# Nanobody recognition of a ribonuclease 3 DRBM domain

The site on the DRBM domain of ribonuclease 3 from Nitratiruptor sp. posed a mixed chemical problem. Greasy side chains from helix and strand lay beside charged groups and exposed backbone, so a nanobody had to cover nonpolar surface without stranding polar atoms. Every structure and effect reported here came from computational prediction, not measurement.

Target sequence: DFKTALQEFTQAHYGITPTYKLLGSSGPDHKKEFEVAVLLHEETISTAKGRSKKAAQQEAAKEALKILKA

Starting nanobody: EVQLVESGGGLVEAGGSLRLSCVASGLTSSLSAMAWFRQVPGQEREFVSHILIRFDATYYADSVKGRFTISRDNAKNAMYLQMNELKPDDTAVYYCAARGRKSVFSPTSDKGYFWGQGTQVTVSS

Backbone model:
């Protein structure tokens, strides 16, 4: 679970809990696409899209881990 | 409100090294990231590397990882890109970029940045 891994990483390294912000949705109702940002102290670390808000959050957390752990 | 000035570009043989510099001035205290992007004429700007200032976290595009190193000197408001093992494919205009803390864009996106003028890097075979 990338959201859990991100929280563990940011707590261990920065003492910060990540937050998630819905940036928007697009597409027809039956094929909606959601875009979500991961924030640390109100700074955007990553964004991602998914077919659900939860899927977008998981992808954004995965990308955030790549950026922070590189 | 932020001005960025690049230097250090030039012509170098394949396998060689260059060190790019970028000095930031103006409203620099609220920056969240500084980055390098590059662009070949007729193509979109390509992310190269960034540093997230508050988190002291560096990140690299796969095409340059292991060869390029980004660093920052807080006292001089300067950022550097050490480019080693240069290849002809690294030929491009390199742009210094900086962004504030309220950007909604990913730091690897070319949106939400203030841009320098660019410096040409040419790698001959």

Residues were numbered sequentially along each chain, without an antibody numbering scheme. All mutations were in the binder, and each round was compared with the reference, the best design up to that point.

## The CDR2 and CDR3 footprint

Round 1 changed Thr58 to Asp, Tyr59 to Phe and Pro107 to Ser, and predicted binding was far weaker than that of the reference, the starting design. Tyr59 had rested on target Lys66, Ile67 and Ala70, Pro107 on target Ile45, and Thr58 at the fringe. The variant could not be placed reliably, leaving the cause unresolved.

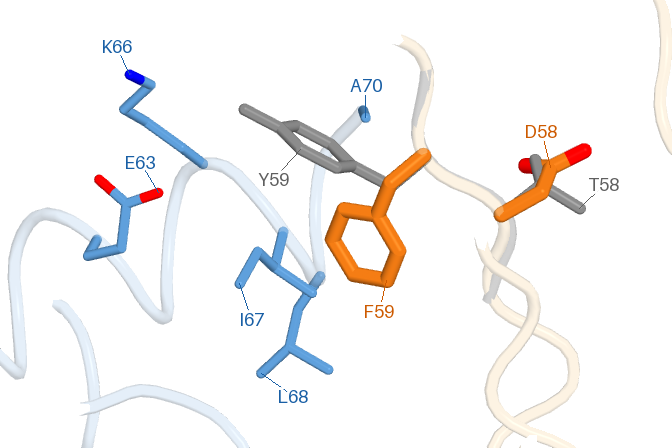
Tyr59 to Phe and Thr58 to Asp, overlaid on the earlier pose near target Lys66, Ile67 and Ala70, with old side chains gray, new ones orange and target residues blue. Here and below, any dashes link polar atoms that lie close in one sampled model; the description keeps to bonds found in a majority of the models.

Round 2 introduced Thr28 to Ile, Asp56 to Gly and Thr58 to Ile, and the binder was predicted to bind about as before. Positions 28 and 56 made no lasting contact in either form, and position 58 still only grazed target Ile67 and Ala70. Binder Ser106 lost its contact with target Ser46 at no evident cost.

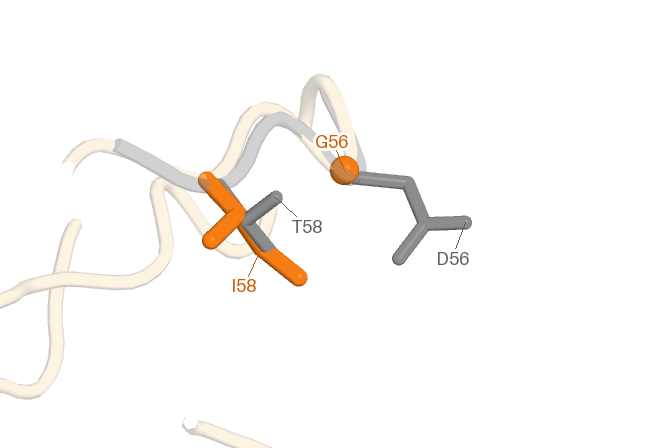
Thr58 to Ile and Asp56 to Gly, with no target residue near enough to draw.

With Leu52 to Asn, Arg54 to Ser and Ser106 to Phe in round 3, the modelled target was engaged far worse than by the reference. The original residues had touched target Ile45, His41 and Ser46, respectively. No dependable complex emerged. A polar amide beside isoleucine, a shortened side chain and an added bulky ring were all plausible liabilities.

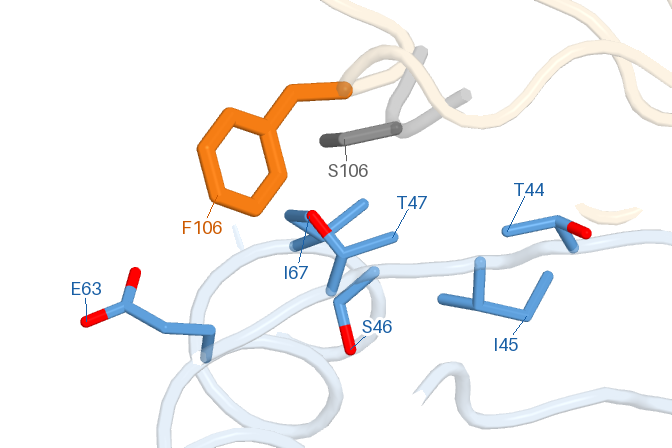
Ser106 to Phe near target Ile45, Ser46 and Thr47.

In round 4, Leu52 to Val, Arg101 to Leu and Thr108 to Asn pushed predicted binding sharply downward. Leu52 had met target Ile45, Arg101 had formed a salt bridge with target Glu43, and Thr108 had skimmed target Ile67. Leucine could not replace the charge pairing, but the uncertain pose prevented any assignment of blame.

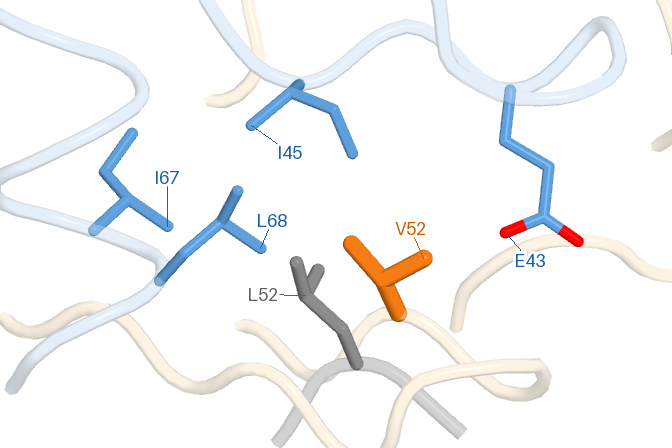
Leu52 to Val near target Ile45, Ile67 and Leu68.

Round 5 combined Phe55 to Tyr, Tyr59 to Phe and Ser106 to Lys, and predicted affinity fell far below the reference. Phe55 had nestled against target Tyr14, Leu40 and Ile45, where an added hydroxyl might have been awkward to bury. The contacts of positions 59 and 106 were also at stake, and no credible binding geometry remained to inspect.

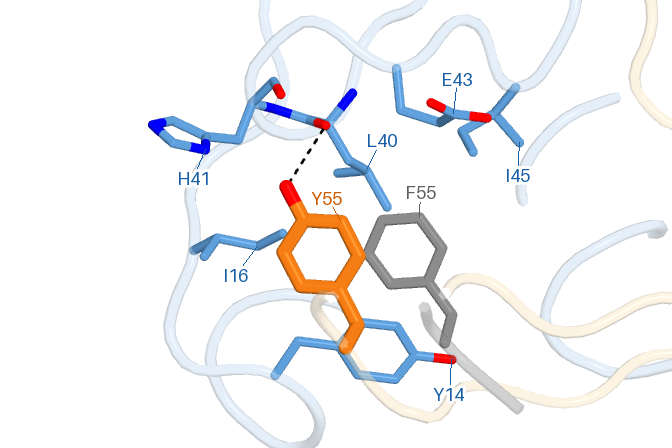
Phe55 to Tyr near target Tyr14, Leu40 and Ile45.

## The rim and the nonpolar patch

Round 6 assessed Thr58 to Ile alone, and predicted binding was on par with the reference. Both side chains merely brushed target Ile67 and Ala70. Extra hydrophobicity apparently earned nothing where so little of it reached the target.

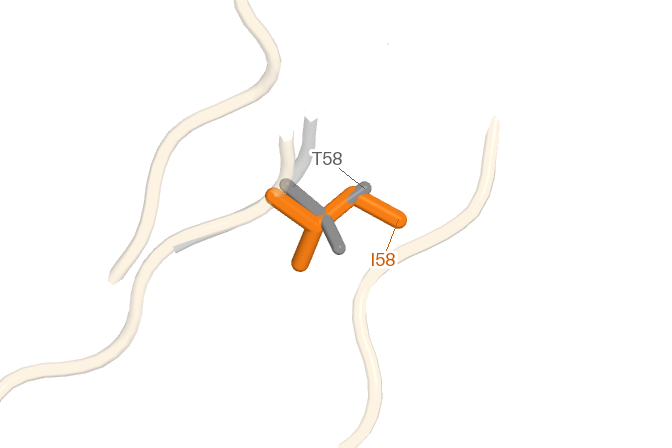
Thr58 to Ile, with no target residue within drawing range.

Round 7 introduced Phe55 to Ser, Arg101 to Tyr and Ser106 to Arg, and the binder was expected to bind far less readily. Its position on the target became uncertain. The mutations removed both the ring covering target Tyr14, Leu40 and Ile45 and the charge paired with target Glu43, while adding bulk beside target Ser46. Any of these could have contributed.

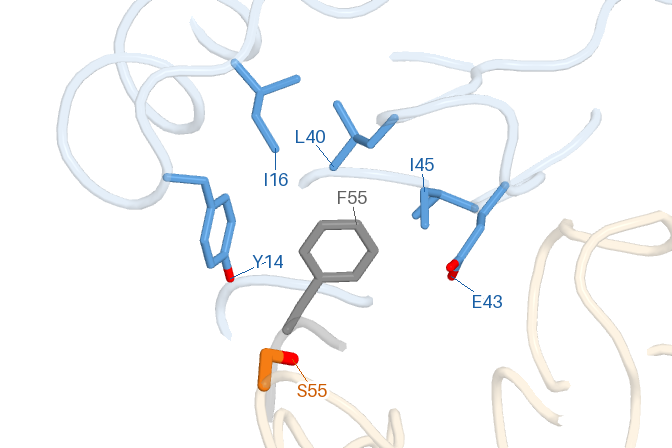
Phe55 to Ser, overlaid on the earlier pose near target Tyr14, Leu40 and Ile45.

With Arg54 to Leu, Phe55 to Gln and Val104 to Ala in round 8, predicted engagement was much poorer, and no trustworthy pose was found. Arg54 had lain against target His41, whereas Val104 had hardly reached the target strands. Glutamine seemed a poor match for the nonpolar patch under Phe55, although its effect was not isolated.

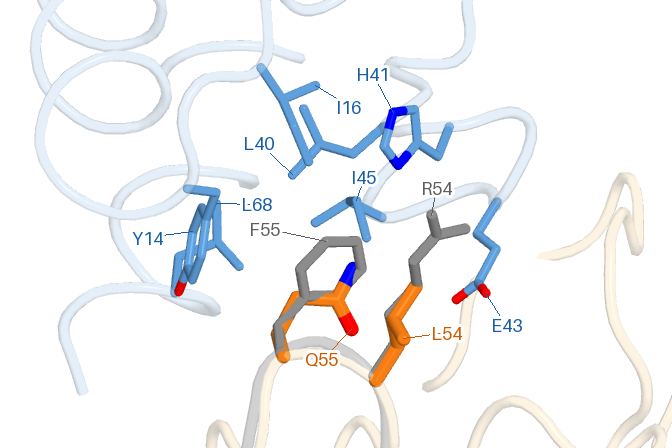
Phe55 to Gln and Arg54 to Leu, overlaid on the earlier pose near target Tyr14, Leu40, His41 and Ile45.

## The seam between helix and strand

In round 9, His50 to Met, Phe105 to Ser and Ser109 to Thr pushed predicted binding sharply upward, and this variant became the reference. His50 had scarcely reached target Ile67, but Met50 settled against it, as did binder Leu52. Position 105 stayed marginal and position 109 made no stable contact. Binder Ser106 shifted from target Ser46 to Thr47, and binder Arg99 lost its hydrogen bond to the backbone of target Thr44. Flexible, nonpolar methionine suited an isoleucine partner, but the gain belonged to the three mutations together.

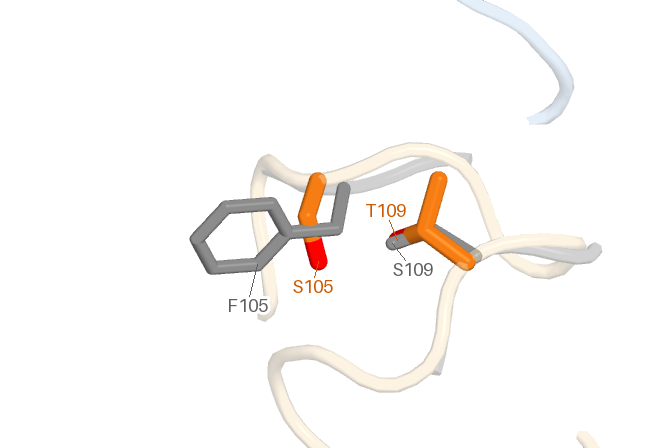
Phe105 to Ser and Ser109 to Thr, with no target residue close enough to show.

Round 10 changed only Arg99 to Ile, and predicted affinity decreased greatly, with no reliable placement. Arg99 by then made only slight contact with target Thr44, so its contacts did not explain the loss. It may have supported the shape of CDR3.

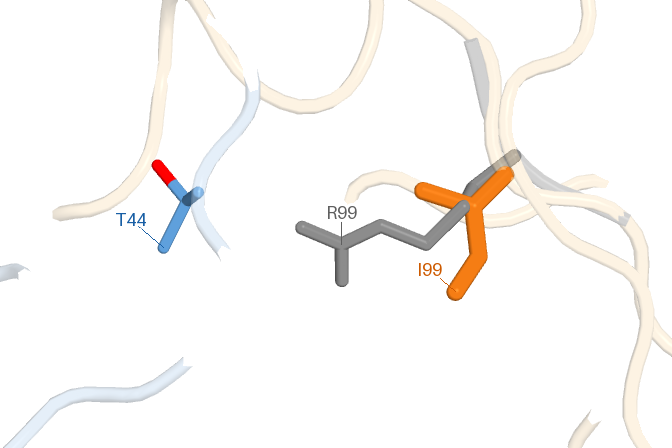
Arg99 to Ile, overlaid on the earlier pose near target Thr44.

Round 11 assessed Ala57 to Val, Ser103 to Pro and Pro107 to Leu, and predicted binding was far weaker, without a well-defined complex. Ala57 had touched target Leu68, Pro107 had lain on target Ile45, and the Ser103 backbone had hydrogen-bonded to target Thr44. Proline lacks a backbone NH and restricts loop shape, so relocating it might have disrupted CDR3.

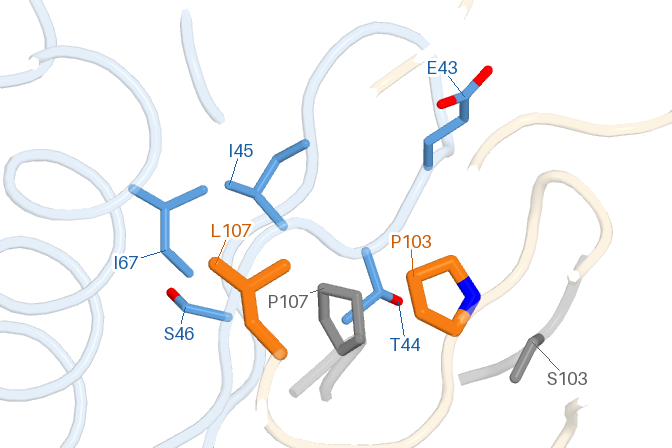
Pro107 to Leu and Ser103 to Pro, overlaid on the earlier pose near target Thr44, Ile45 and Ser46.

## The polar edge and the adjoining helix

Round 12 introduced Arg54 to Tyr, Thr58 to Gln and Pro107 to Val, and the binder was predicted to bind much less readily. In the current reference, Arg54 hydrogen-bonded to the side chain and backbone of target His41 and formed a salt bridge with target Glu43. Tyr54 merely leaned on His41, while Gln58 stayed peripheral. Val107 gained a backbone hydrogen bond with target Ile45 and contact with Ile67, and new hydrogen bonds appeared elsewhere. These apparently could not offset the lost arginine interactions and reduced packing by binder Met50, Leu52 and Phe55.

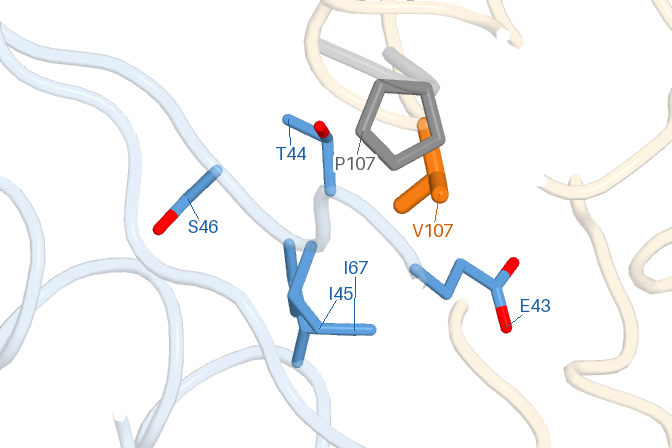
Pro107 to Val near target Ile45 and Ile67.

With Arg54 to Glu, Tyr59 to Ala and Val104 to Thr in round 13, modelled engagement was far worse. Glu54 kept a hydrogen bond to target His41 but replaced the salt bridge with a like charge near target Glu43. Ala59 gave up most of the tyrosine's helix contact, and binder Phe55 exchanged target Ile45 for Ile16. New packing of Thr104 on target Leu23 evidently did not compensate.

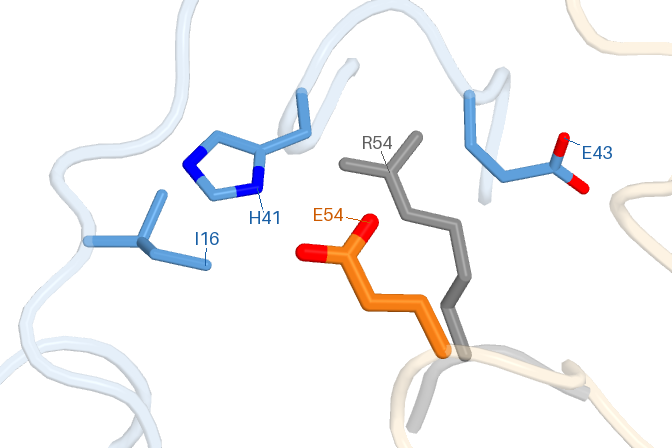
Arg54 to Glu near target His41 and Glu43.

In round 14, Arg54 to Gln alone pushed predicted binding downward. Gln54 hydrogen-bonded to target His41 and Glu43 but lacked the arginine's packing and salt bridge. Binder Arg101 also moved from target Glu43 to the His41 backbone. Neutral hydrogen bonding thus appeared an incomplete substitute for a long, positively charged side chain.

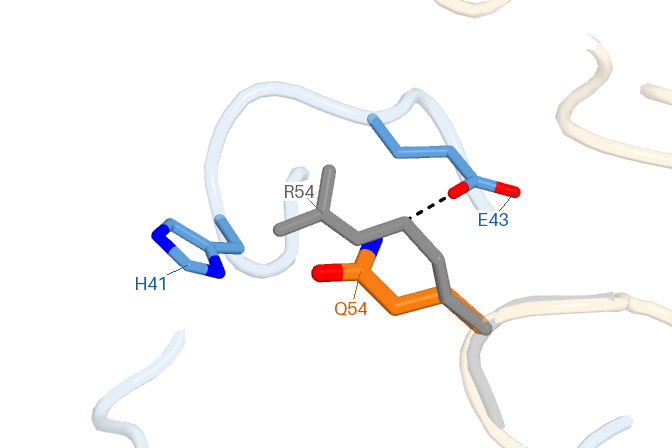
Arg54 to Gln near target His41 and Glu43.

Round 15 changed Tyr59 to Ser, and predicted affinity dropped far below the reference. The tyrosine had spanned target Lys66, Ile67 and Ala70, whereas serine only grazed Ile67. This single mutation suggested that the helix needed a broad side chain, for which a hydroxyl alone was no replacement.

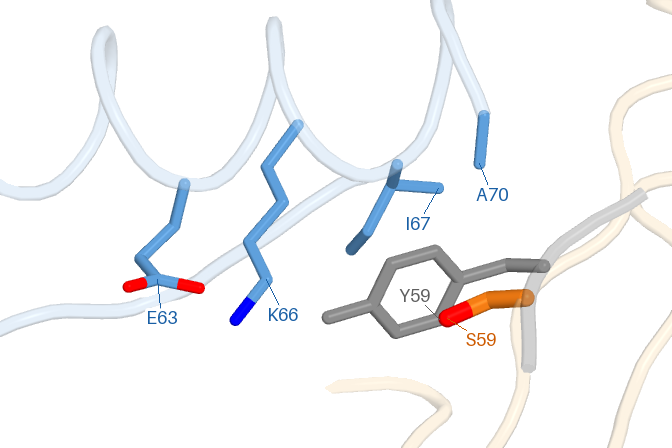
Tyr59 to Ser near target Lys66, Ile67 and Ala70.

Round 16 assessed Arg54 to Lys, Phe55 to Asn and Ser106 to Trp, and predicted binding was much weaker, with the pose unresolved. Lysine preserved the charge facing target Glu43. However, asparagine removed the ring from target Tyr14, Leu40 and Ile45, and tryptophan may have crowded target Thr47, so lysine could not be judged separately.

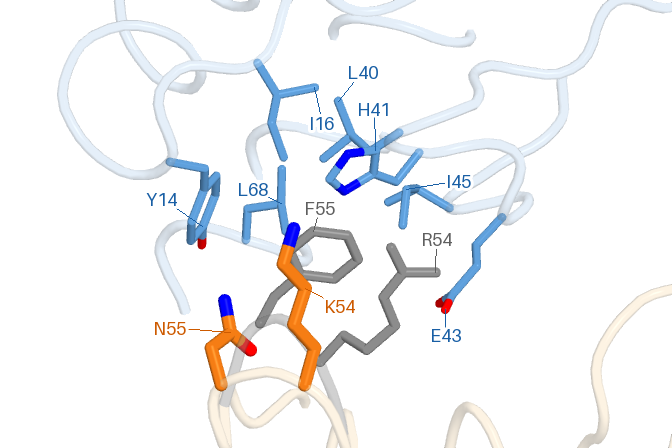
Phe55 to Asn and Arg54 to Lys, overlaid on the earlier pose near target Tyr14, Leu40, His41 and Glu43.

## The helix face and Glu43

Round 17 introduced Ala57 to Val alone, and the binder was predicted to bind more readily, making it the new reference. Alanine had contacted target Leu68, while valine reached both Ile67 and Leu68, although binder Leu52 eased away from Ile67. The added methyl groups probably filled spare room against the helix. The loss in round 11 therefore more likely arose from its CDR3 mutations.

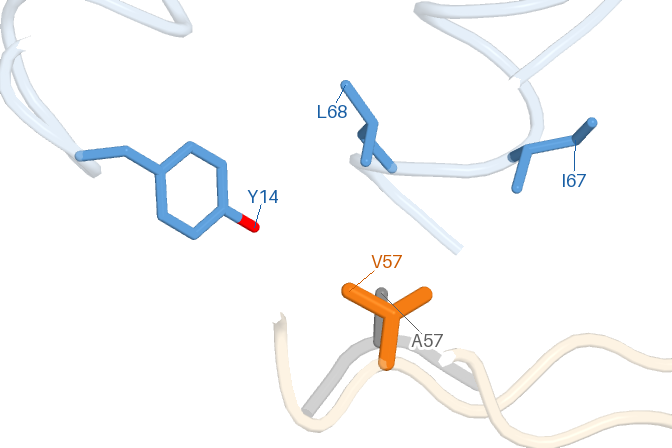
Ala57 to Val near target Ile67 and Leu68.

With Thr28 to Ile, Gly100 to Ser and Arg101 to Lys in round 18, predicted engagement was better, and all three were carried forward. Positions 28 and 100 had no persistent target contact before or after. Lys101 lay against target Glu43 as arginine had, retaining a positive charge, while binder Arg54 lost its hydrogen bond to the backbone of target His41. The contacts did not account for the improvement.

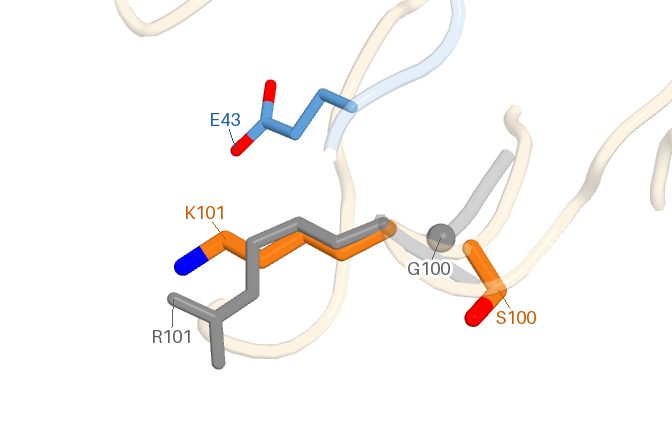
Arg101 to Lys and Gly100 to Ser near target Glu43.

In round 19, Leu52 to His, Thr58 to Asn and Tyr59 to Asn pushed predicted binding steeply downward and left no convincing pose. Leu52 and Thr58 had made only glancing contacts, but Tyr59 had covered target Lys66, Ile67 and Ala70. Losing that ring was a plausible cause, consistent with round 15.

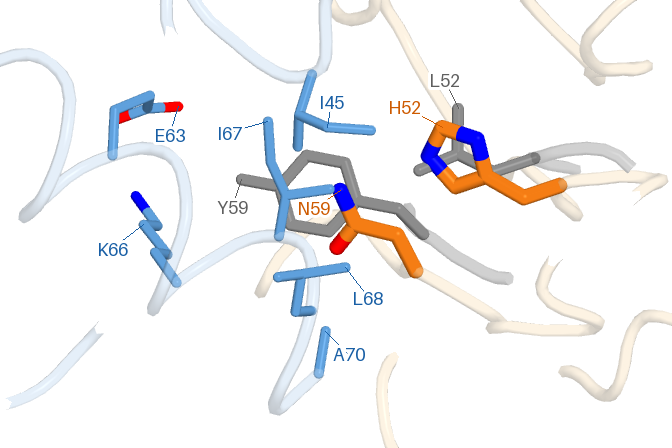
Tyr59 to Asn and Leu52 to His near target Ile45, Lys66, Ile67 and Ala70.

## The resulting interface

The best design was the round 18 variant, which accumulated Thr28 to Ile, His50 to Met, Ala57 to Val, Gly100 to Ser, Arg101 to Lys, Phe105 to Ser and Ser109 to Thr. Its interface was modelled with confidence, and its predicted binding far exceeded that of the starting design.

Final nanobody: EVQLVESGGGLVEAGGSLRLSCVASGLISSLSAMAWFRQVPGQEREFVSMILIRFDVTYYADSVKGRFTISRDNAKNAMYLQMNELKPDDTAVYYCAARSKKSVSSPTTDKGYFWGQGTQVTVSS

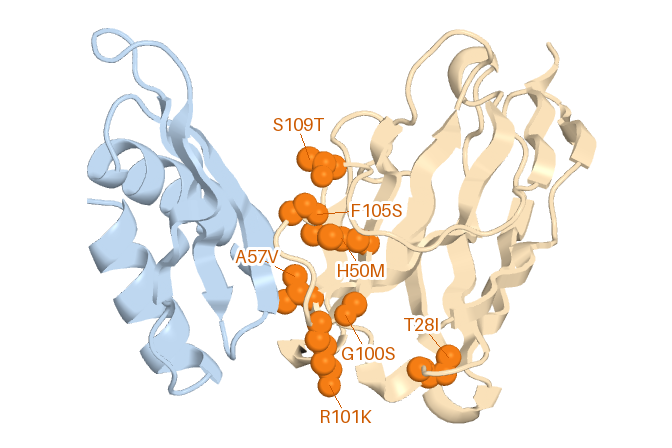
The final complex, with the target pale blue, the binder pale orange and side chains differing from the start as orange spheres.

The predictions favored nonpolar coverage of target Ile67 and Leu68, supplied by binder Met50 and Val57, with the broad ring of Tyr59 across target Lys66, Ile67 and Ala70. Binder Phe55 covered target Tyr14, Leu40 and Ile45, and every variant replacing it fared poorly, though always alongside other mutations. Target His41 and Glu43 were best served by binder Arg54, with Lys101 also beside Glu43. Along the strand, the favored design kept the backbone hydrogen bond from binder Ser103 to target Thr44, a small Ser106 against target Thr47, and Pro107 on target Ile45.

The predictions argued against shrinking binder Tyr59, neutralizing Arg54 or replacing Arg99 with isoleucine. Less directly, they discouraged polar residues at position 55, bulk at 106 and proline at 103, while added hydrophobicity at the peripheral position 58 brought no benefit.